# Reading a minibinder interface on a SiaC family protein

The starting design is a helical minibinder of 91 residues, modelled with its third and fourth helices lying against the target, a SiaC family regulatory phosphoprotein domain-containing protein from Cytophagales. All structures and binding effects described here come from computation, not measurement.

Target sequence: MNSLVIAKEKYTPGVLFNTATNIFKISGESYSEDAFVFYGILLNWVDEYLRINDRPITLNFHFTYFNTSSSEAIFQLLDRLDKFARNKKKAVEVNWHVQDGDPDMIEDGKYYRDNFDALFFHIFS

Starting design: KSKKIEILLAKLVELIEKAMEGEVSEEEMKKEFEEFEEEVEEFMKQDLTEREKRVASLFKAAAKFLANNGGSMSPDQLNSIIKLLEKAVSQ

The two are predicted to dock like this:
């Protein structure tokens, strides 16, 4: 299955889900009114990939900001990865990178970490 | 430069525009997006450049999303997908 690549824009994050390395990255701002569309495409891609993938995954977050609808979509992404880790018994590492020690972003990272027991979730601030 | 990528873009945009117009059933639109997804799969079996692989992968992901959700989407949401696809080709 080929990698998913979406260029970073002013209000939507950059996406590089590299299927050759299984190192996934989401970066930038997520403030689009069309978060359903953007994350809907991404989540459908992930659903297909997780059915065929049998290797560990690393997911790196480099958000500088995200709105409430993006927060819900991020939760849905992590839930899919948590279930994948449980069901296929493959390691999933999640690295939550915080810019400039932003306390709100640190708290968001802790919220996700505490909700997903099967992920190796690290916060870097 | 990839003439096939531009043809595939034009086909996918046409399908999205048909969905906006509401002239065909959700079931028929789902079938058309699934058929487009299959056409992209056949294209992806060729010896492609990295750019062609990236763009085709996005077309397939978008078509799959549209097959499952296109009937419940507003014209503004559908137009947002068109803009995303056009930008990917222009890069």
């Amino acid at each position: 299955m080929n990698s998913l690549v979406i260029a970073k824009e002013k209000y939507t994050p950059g996406v590089l889900f590299n299927t050759a390395t299984n190192i996934f990255k989401i970066s930038g701002e997520s403030y689009s009114e069309d978060a359903f569309v953007f994350y809907g495409i991404l989540l459908n891609w992930v659903d297909e990939y997780l059915r065929i993938n049998d290797r560990p995954i690393t997911l790196n977050f480099h958000f500088t900001y995200f709105n409430t609808s993006s927060s819900e979509a991020i939760f849905q992404l992590l839930d899919r990865l948590d279930k994948f880790a449980r069901n296929k018994k493959k390691a999933v590492e999640v690295n939550w990178h915080v810019q400039d020690g932003d306390p709100d972003m640190i708290e968001d990272g802790k919220y996700y970490r505490d909700n997903f027991d099967a992920l190796f979730f690290h916060i870097f601030s | 430069k990839s003439k096939k990528i531009e043809i595939l873009l034009a086909k996918l945009v046409e399908l999205i525009e048909k969905a906006m117009e509401g002239e065909v059933s959700e079931e028929e639109m789902k079938k058309e997006f699934e058929e487009f997804e299959e056409e992209v799969e056949e294209f992806m079996k060729q010896d492609l450049t990295e750019r062609e692989k990236r763009v085709a992968s996005l077309f397939k992901a978008a078509a799959k999303f549209l097959a499952n959700n296109g009937g419940s989407m507003s014209p503004d949401q559908l137009n947002s997908i068109i803009k995303l696809l056009e930008k990917a080709v222009s890069q």

In the binder's helix 3, Leu58 rests on target Ile6, Ala61 on target Trp45, and Phe65 on a largely nonpolar stretch of target helix. Helix 4 runs past target Asp34 and Val37 and reaches target Glu9. Helix 2 sits at the margin, where binder Glu37 and Glu41 come close to the similarly charged target Glu48.

Each round edits the binder and compares the result with the incumbent, the best design up to that point.

## Round 1. What does arginine 54 to lysine do?

Binder Arg54, in helix 3, lies against Val5 on a target strand. The edit is computed to be unfavorable and is dropped. The variant cannot be placed on the target with confidence, so its contacts are unknown. Lysine keeps the charge, which suggests that side-chain shape matters here.

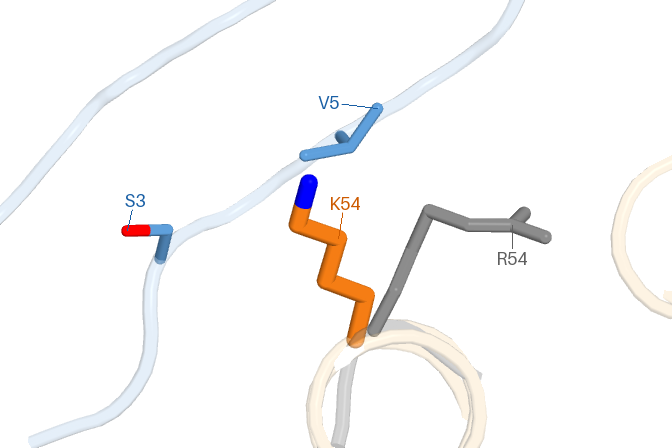
Arginine 54 to lysine beside target Ser3 and Val5, with the old side chain in gray, the new one in orange and target residues in blue. The close-ups each come from a single predicted structure, whose polar contacts are dashed; the discussion ignores those that don't recur across predictions.

## Round 2. How does phenylalanine 65 to tryptophan fare?

Phe65, in the binder's helix 3, nestles among target Phe36, Val37, Gly40 and Ile41. Tryptophan is computed to be strongly unfavorable, so Phe65 stays. No reliable pose emerges. Glycine leaves a shallow hollow on a helix surface, and this one may fit a phenyl ring but not the larger indole.

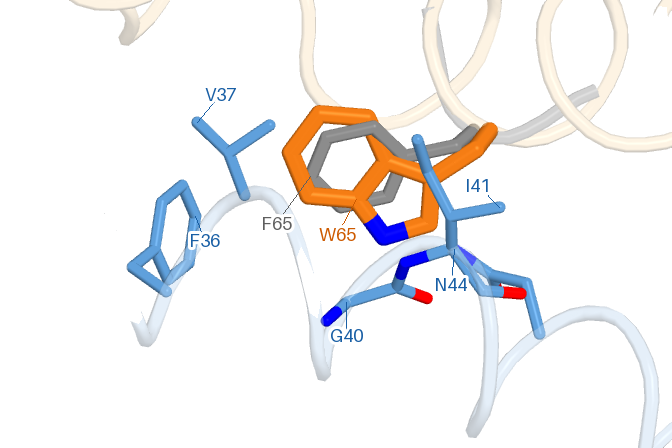
Phenylalanine 65 to tryptophan, laid onto the earlier design's pose, with target Phe36, Val37, Gly40, Ile41 and Asn44.

## Round 3. What follows from methionine 73 to leucine?

From a binder loop, Met73 only grazes target Phe36 and Val37. This edit is computed to be favorable, and the variant becomes the incumbent. Leu73 settles against target Phe36, probably because a branched, less flexible side chain offers the ring a steadier nonpolar surface.

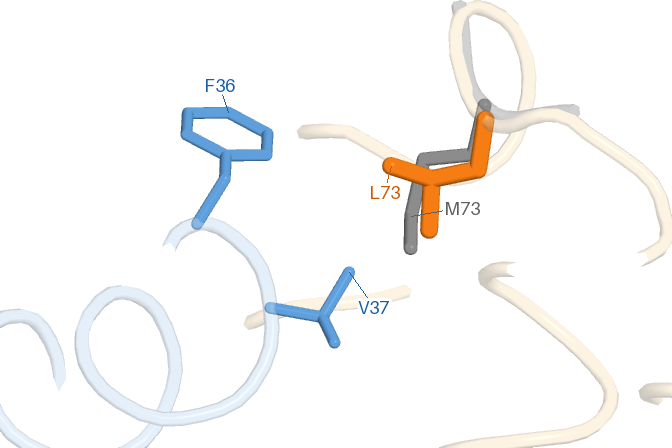
Methionine 73 to leucine near target Phe36 and Val37.

## Round 4. What about serine 57 to threonine with glutamine 77 to tyrosine?

Binder Ser57, in helix 3, touches target Asn2 and hydrogen-bonds to the backbone of Asn2 and Ser3. Binder Gln77, in helix 4, leans on target Val37. Together the edits are computed to be very unfavorable, and neither is kept.

Thr57 still touches Asn2 but loses the hydrogen bonds, while Tyr77 meets target Asp34 and Val37. Added bulk at either position could be responsible, and this round cannot separate them.

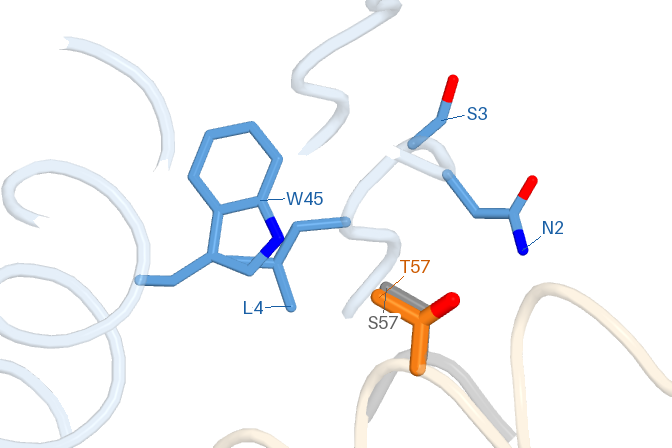
Serine 57 to threonine with target Asn2, Ser3, Leu4 and Trp45.

## Round 5. What is the effect of glutamine 77 to arginine?

Binder Gln77, resting on target Val37, now changes alone. Arginine is computed to be highly unfavorable and is discarded, with the binding pose left uncertain. Although acidic target residues lie nearby, a long, charged side chain may fit poorly over the valine.

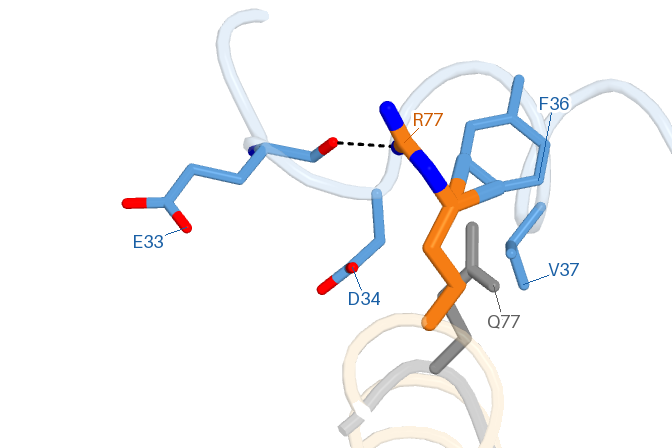
Glutamine 77 to arginine near target Glu33, Asp34, Phe36 and Val37.

## Round 6. What happens with serine 57 to alanine?

The hydroxyl of binder Ser57 bonds to the target backbone at Asn2 and Ser3. Removing it is computed to be neutral, so the incumbent stands. Ala57 keeps the contact with Asn2, and binder Glu37 comes near target Glu48. The hydrogen bonds appear dispensable, so their loss alone is unlikely to explain round 4.

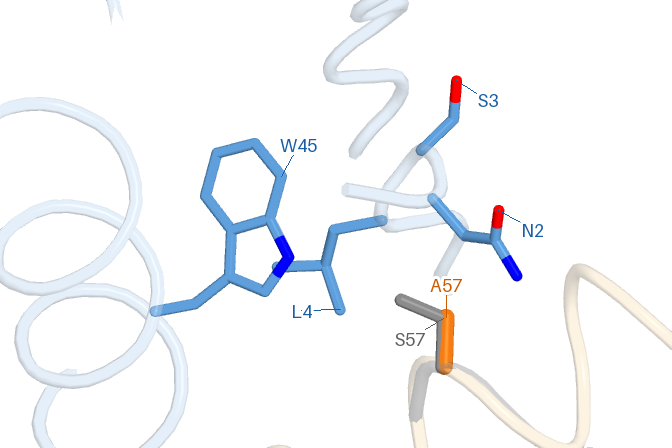
Serine 57 to alanine beside target Asn2, Ser3, Leu4 and Trp45.

## Round 7. How does serine 80 to phenylalanine turn out?

In the binder's helix 4, Ser80 touches and hydrogen-bonds to target Asp34. Phenylalanine is computed to be favorable and joins the incumbent. Its ring spreads across target Thr12, Asp34, Val37 and Phe38. Covering this partly nonpolar patch seems to outweigh both the lost hydrogen bond and the approach of binder Glu37 and Glu41 to target Glu48.

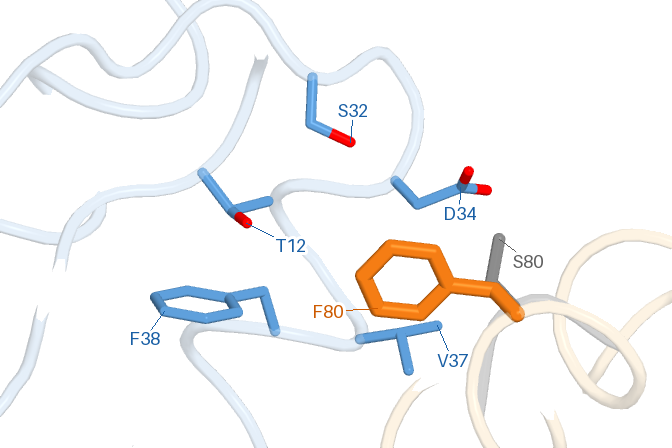
Serine 80 to phenylalanine among target Thr12, Ser32, Asp34, Val37 and Phe38.

## Round 8. What does leucine 84 to glutamate do?

Binder Leu84, also in helix 4, makes only light contact with target Ile6 and Ile41. The edit is computed to be strongly unfavorable, and leucine remains. The variant has no dependable pose. A carboxylate would probably pay heavily for giving up water next to these isoleucines.

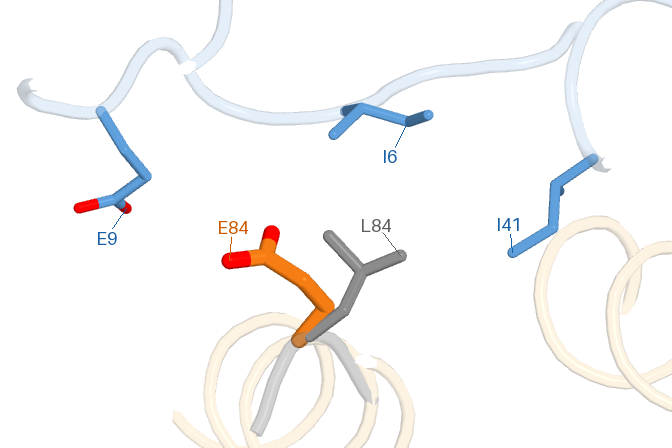
Leucine 84 to glutamate, laid onto the earlier design's pose, with target Ile6, Glu9 and Ile41.

## Round 9. How does lysine 87 to arginine compare?

Further along helix 4, binder Lys87 lies against target Glu9 and forms a salt bridge with it. The swap is computed to make little difference and is not carried forward. Arg87 preserves both interactions, so either long, positive side chain appears to serve.

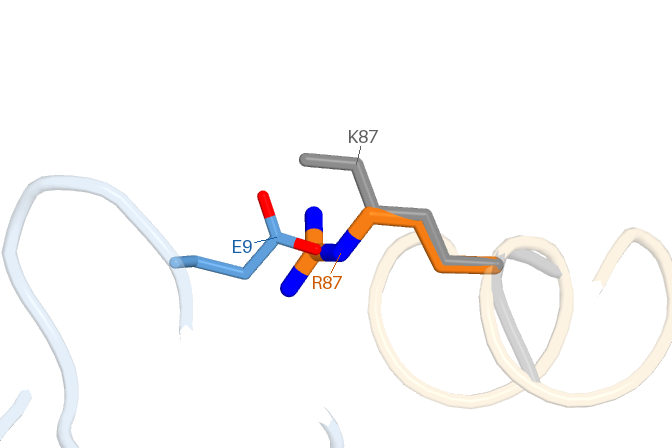
Lysine 87 to arginine opposite target Glu9.

## Round 10. What comes of leucine 84 to isoleucine?

Binder Leu84, which brushes target Ile6 and Ile41, is exchanged for its isomer. The result is computed to be unfavorable, leaving the incumbent in place. Ile84 skims target Ile6 and Phe38 instead. Such faint contacts explain little, but branching next to the backbone may suit this helical position less well.

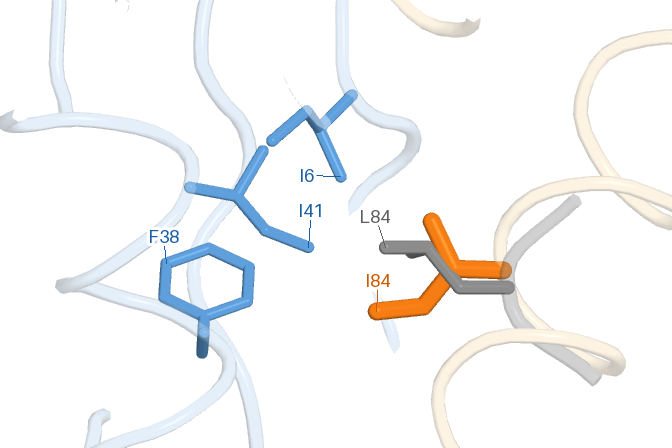
Leucine 84 to isoleucine near target Ile6, Phe38 and Ile41.

## Round 11. What is the effect of phenylalanine 80 to histidine?

Binder Phe80 covers target Thr12, Asp34, Val37 and Phe38. Histidine is computed to be very unfavorable, so phenylalanine is retained. His80 touches only Asp34, hydrogen-bonding to it as serine did, and binder Glu37 moves away from target Glu48. The smaller, more polar ring apparently leaves too much of the patch uncovered.

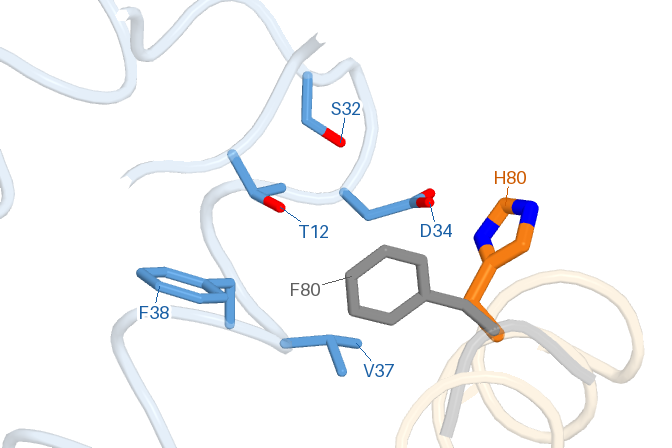
Phenylalanine 80 to histidine with target Thr12, Ser32, Asp34, Val37 and Phe38.

## Round 12. How does alanine 62 to serine fare?

Ala62, in the binder's helix 3, just reaches target Ile41. Adding a hydroxyl is computed to be highly unfavorable, and the edit is set aside. Ser62 makes the same slight contact, so the contacts do not explain the result. A polar group in a nonpolar setting, or a less stable helix, could contribute.

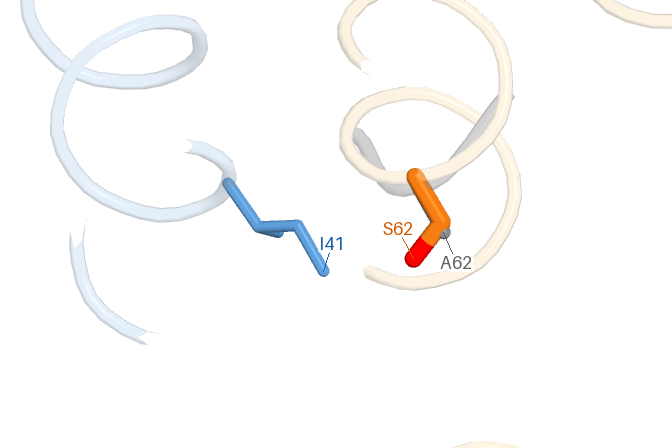
Alanine 62 to serine next to target Ile41.

## Round 13. What happens with lysine 60 to histidine?

Binder Lys60, in helix 3, forms a salt bridge with target Glu48. The edit is computed to be favorable, giving a new incumbent.

His60 hardly meets Glu48. Meanwhile, binder Glu37 and Glu41 no longer sit close to that glutamate, and binder Met44 eases off target Asn2. Reduced repulsion may help, and an exposed salt bridge often contributes little because water competes for both charges.

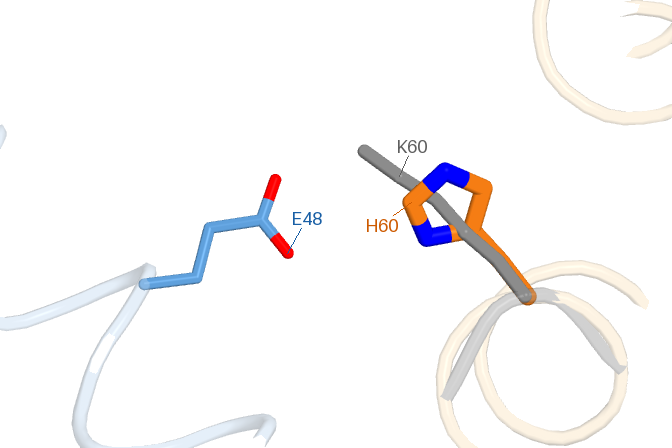
Lysine 60 to histidine near target Glu48.

## Round 14. What about methionine 44 to glutamate with arginine 54 to histidine?

Binder Met44, in helix 2, now only brushes target Asn2, while binder Arg54 rests on target Val5. The pair is computed to be favorable, and both edits pass into the incumbent.

Glu44 hydrogen-bonds to Asn2 and His54 keeps the contact with Val5, although binder Lys64 comes near the positive target Arg51. A polar partner plausibly suits the asparagine, and histidine offers a flat face that arginine has and lysine lacks. Neither edit can be credited alone.

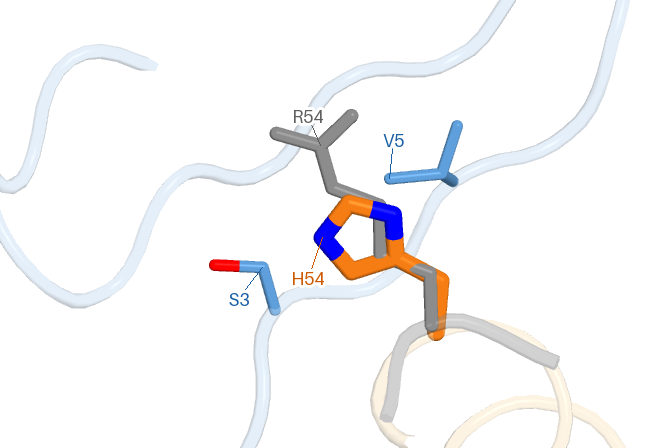
Arginine 54 to histidine beside target Ser3 and Val5.

## Round 15. What does serine 57 to alanine do in this setting?

Binder Ser57 now hydrogen-bonds to target Trp45 as well as to the backbone of Asn2 and Ser3. Alanine is again computed to be neutral, and serine stays. Ala57 retains only the contact with Asn2, suggesting that small size counts for more than the hydroxyl.

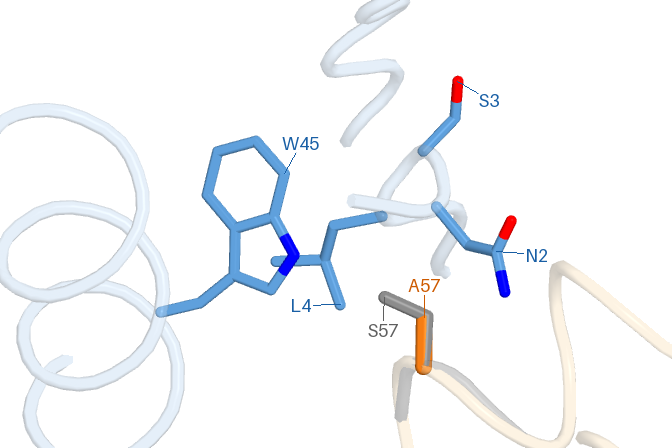
Serine 57 to alanine with target Asn2, Ser3, Leu4 and Trp45.

## Round 16. How do glutamate 44 to aspartate and phenylalanine 80 to tyrosine fare together?

Binder Glu44 bonds to target Asn2, and binder Phe80 spans target Thr12, Asp34, Val37 and Phe38. The combination is computed to leave binding about the same, so neither edit is adopted.

Asp44 keeps the hydrogen bond, while Tyr80 contacts just Asp34 and Val37. Elsewhere, binder Lys53 makes a backbone hydrogen bond with target Asn2, binder Lys64 leans on target Glu48, and binder Asn68 bonds to target Asn44. Both edits may be tolerated, or gains may offset losses.

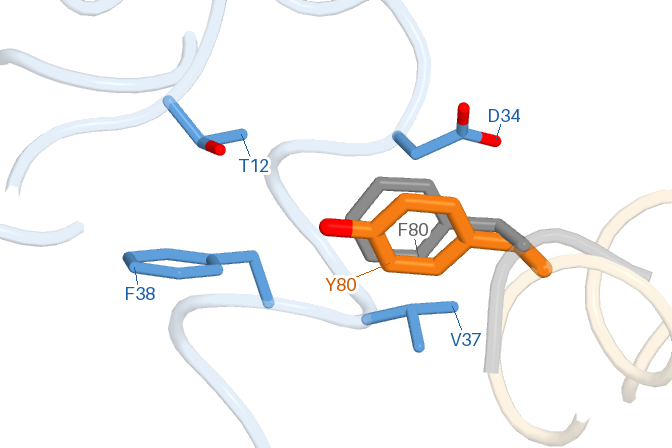
Phenylalanine 80 to tyrosine among target Thr12, Asp34, Val37 and Phe38.

## Round 17. What does leucine 84 to glutamate do in the current incumbent?

Binder Leu84 still makes glancing contact with target Ile6 and Ile41. Once more, glutamate is computed to be strongly unfavorable and is dropped, and the pose cannot be trusted. The repeat supports the inference that this position needs a nonpolar side chain.

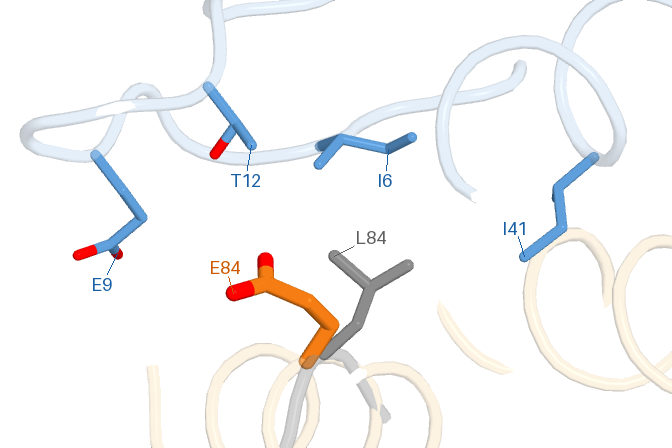
Leucine 84 to glutamate, laid onto the earlier design's pose, with target Ile6, Glu9, Thr12 and Ile41.

## Round 18. What follows from aspartate 76 to arginine?

Asp76, in the binder's helix 4, has no lasting contact with the target. Reversing its charge is computed to be neutral, so the incumbent is unchanged. Arg76 forms salt bridges with target Glu33 and Asp34, but these are probably too exposed to add much.

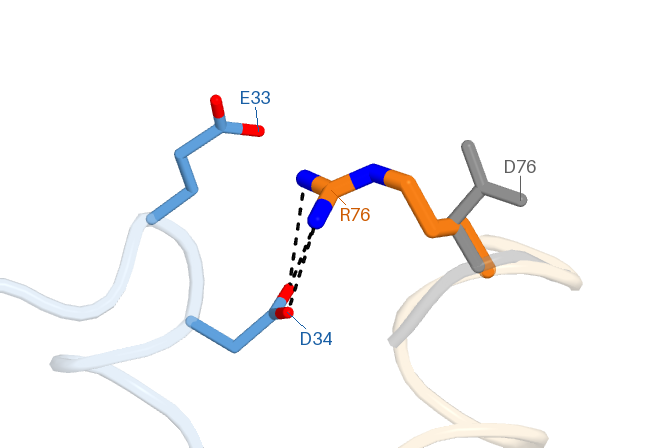
Aspartate 76 to arginine opposite target Glu33 and Asp34.

## What the target wants from a binder

The best design is the incumbent from round 14, carrying Glu44, His54, His60, Leu73 and Phe80. Its binding is computed to be far more favorable than that of the starting design, and its interface is predicted with confidence.

Final design: KSKKIEILLAKLVELIEKAMEGEVSEEEMKKEFEEFEEEVEEFEKQDLTEREKHVASLFHAAAKFLANNGGSLSPDQLNFIIKLLEKAVSQ

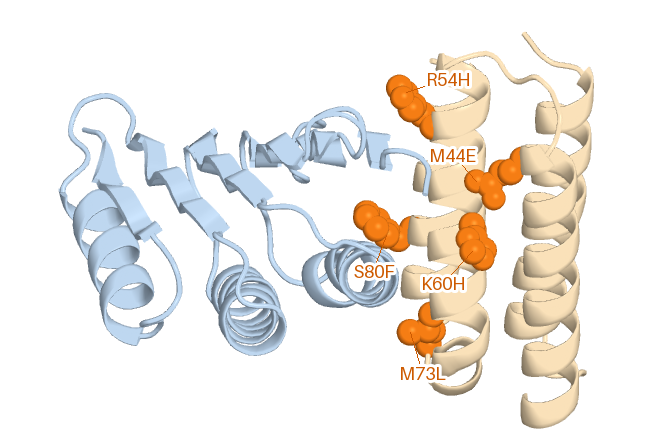
The whole final complex, with the target in pale blue, the binder in pale orange and side chains that differ from the start as orange spheres.

The predictions favor well-fitted nonpolar cover of the target surface from Phe36 to Ile41. On the binder, that means phenylalanine at 65, leucine at 73 and a large aromatic ring at 80, with phenylalanine the best supported. Binder Gln77 and Ile81 rest on target Val37, and Leu84 and Ala62 are worth preserving despite their light contacts.

Toward the target's N terminus, the favored arrangement has a small residue at binder position 57, and an acidic residue at 44 together with histidine at 54. Binder Leu58 covers target Leu4 and Ile6, and Ala61 meets target Trp45. Histidine is preferred to lysine at binder position 60, while lysine or arginine at 87 pairs with target Glu9.

The predictions argue against tryptophan at binder position 65, lysine at 54, arginine at 77, histidine at 80, serine at 62, and glutamate or isoleucine at 84. An extra hydrogen bond or salt bridge should not be expected to improve binding by itself, least of all at the cost of nonpolar contact.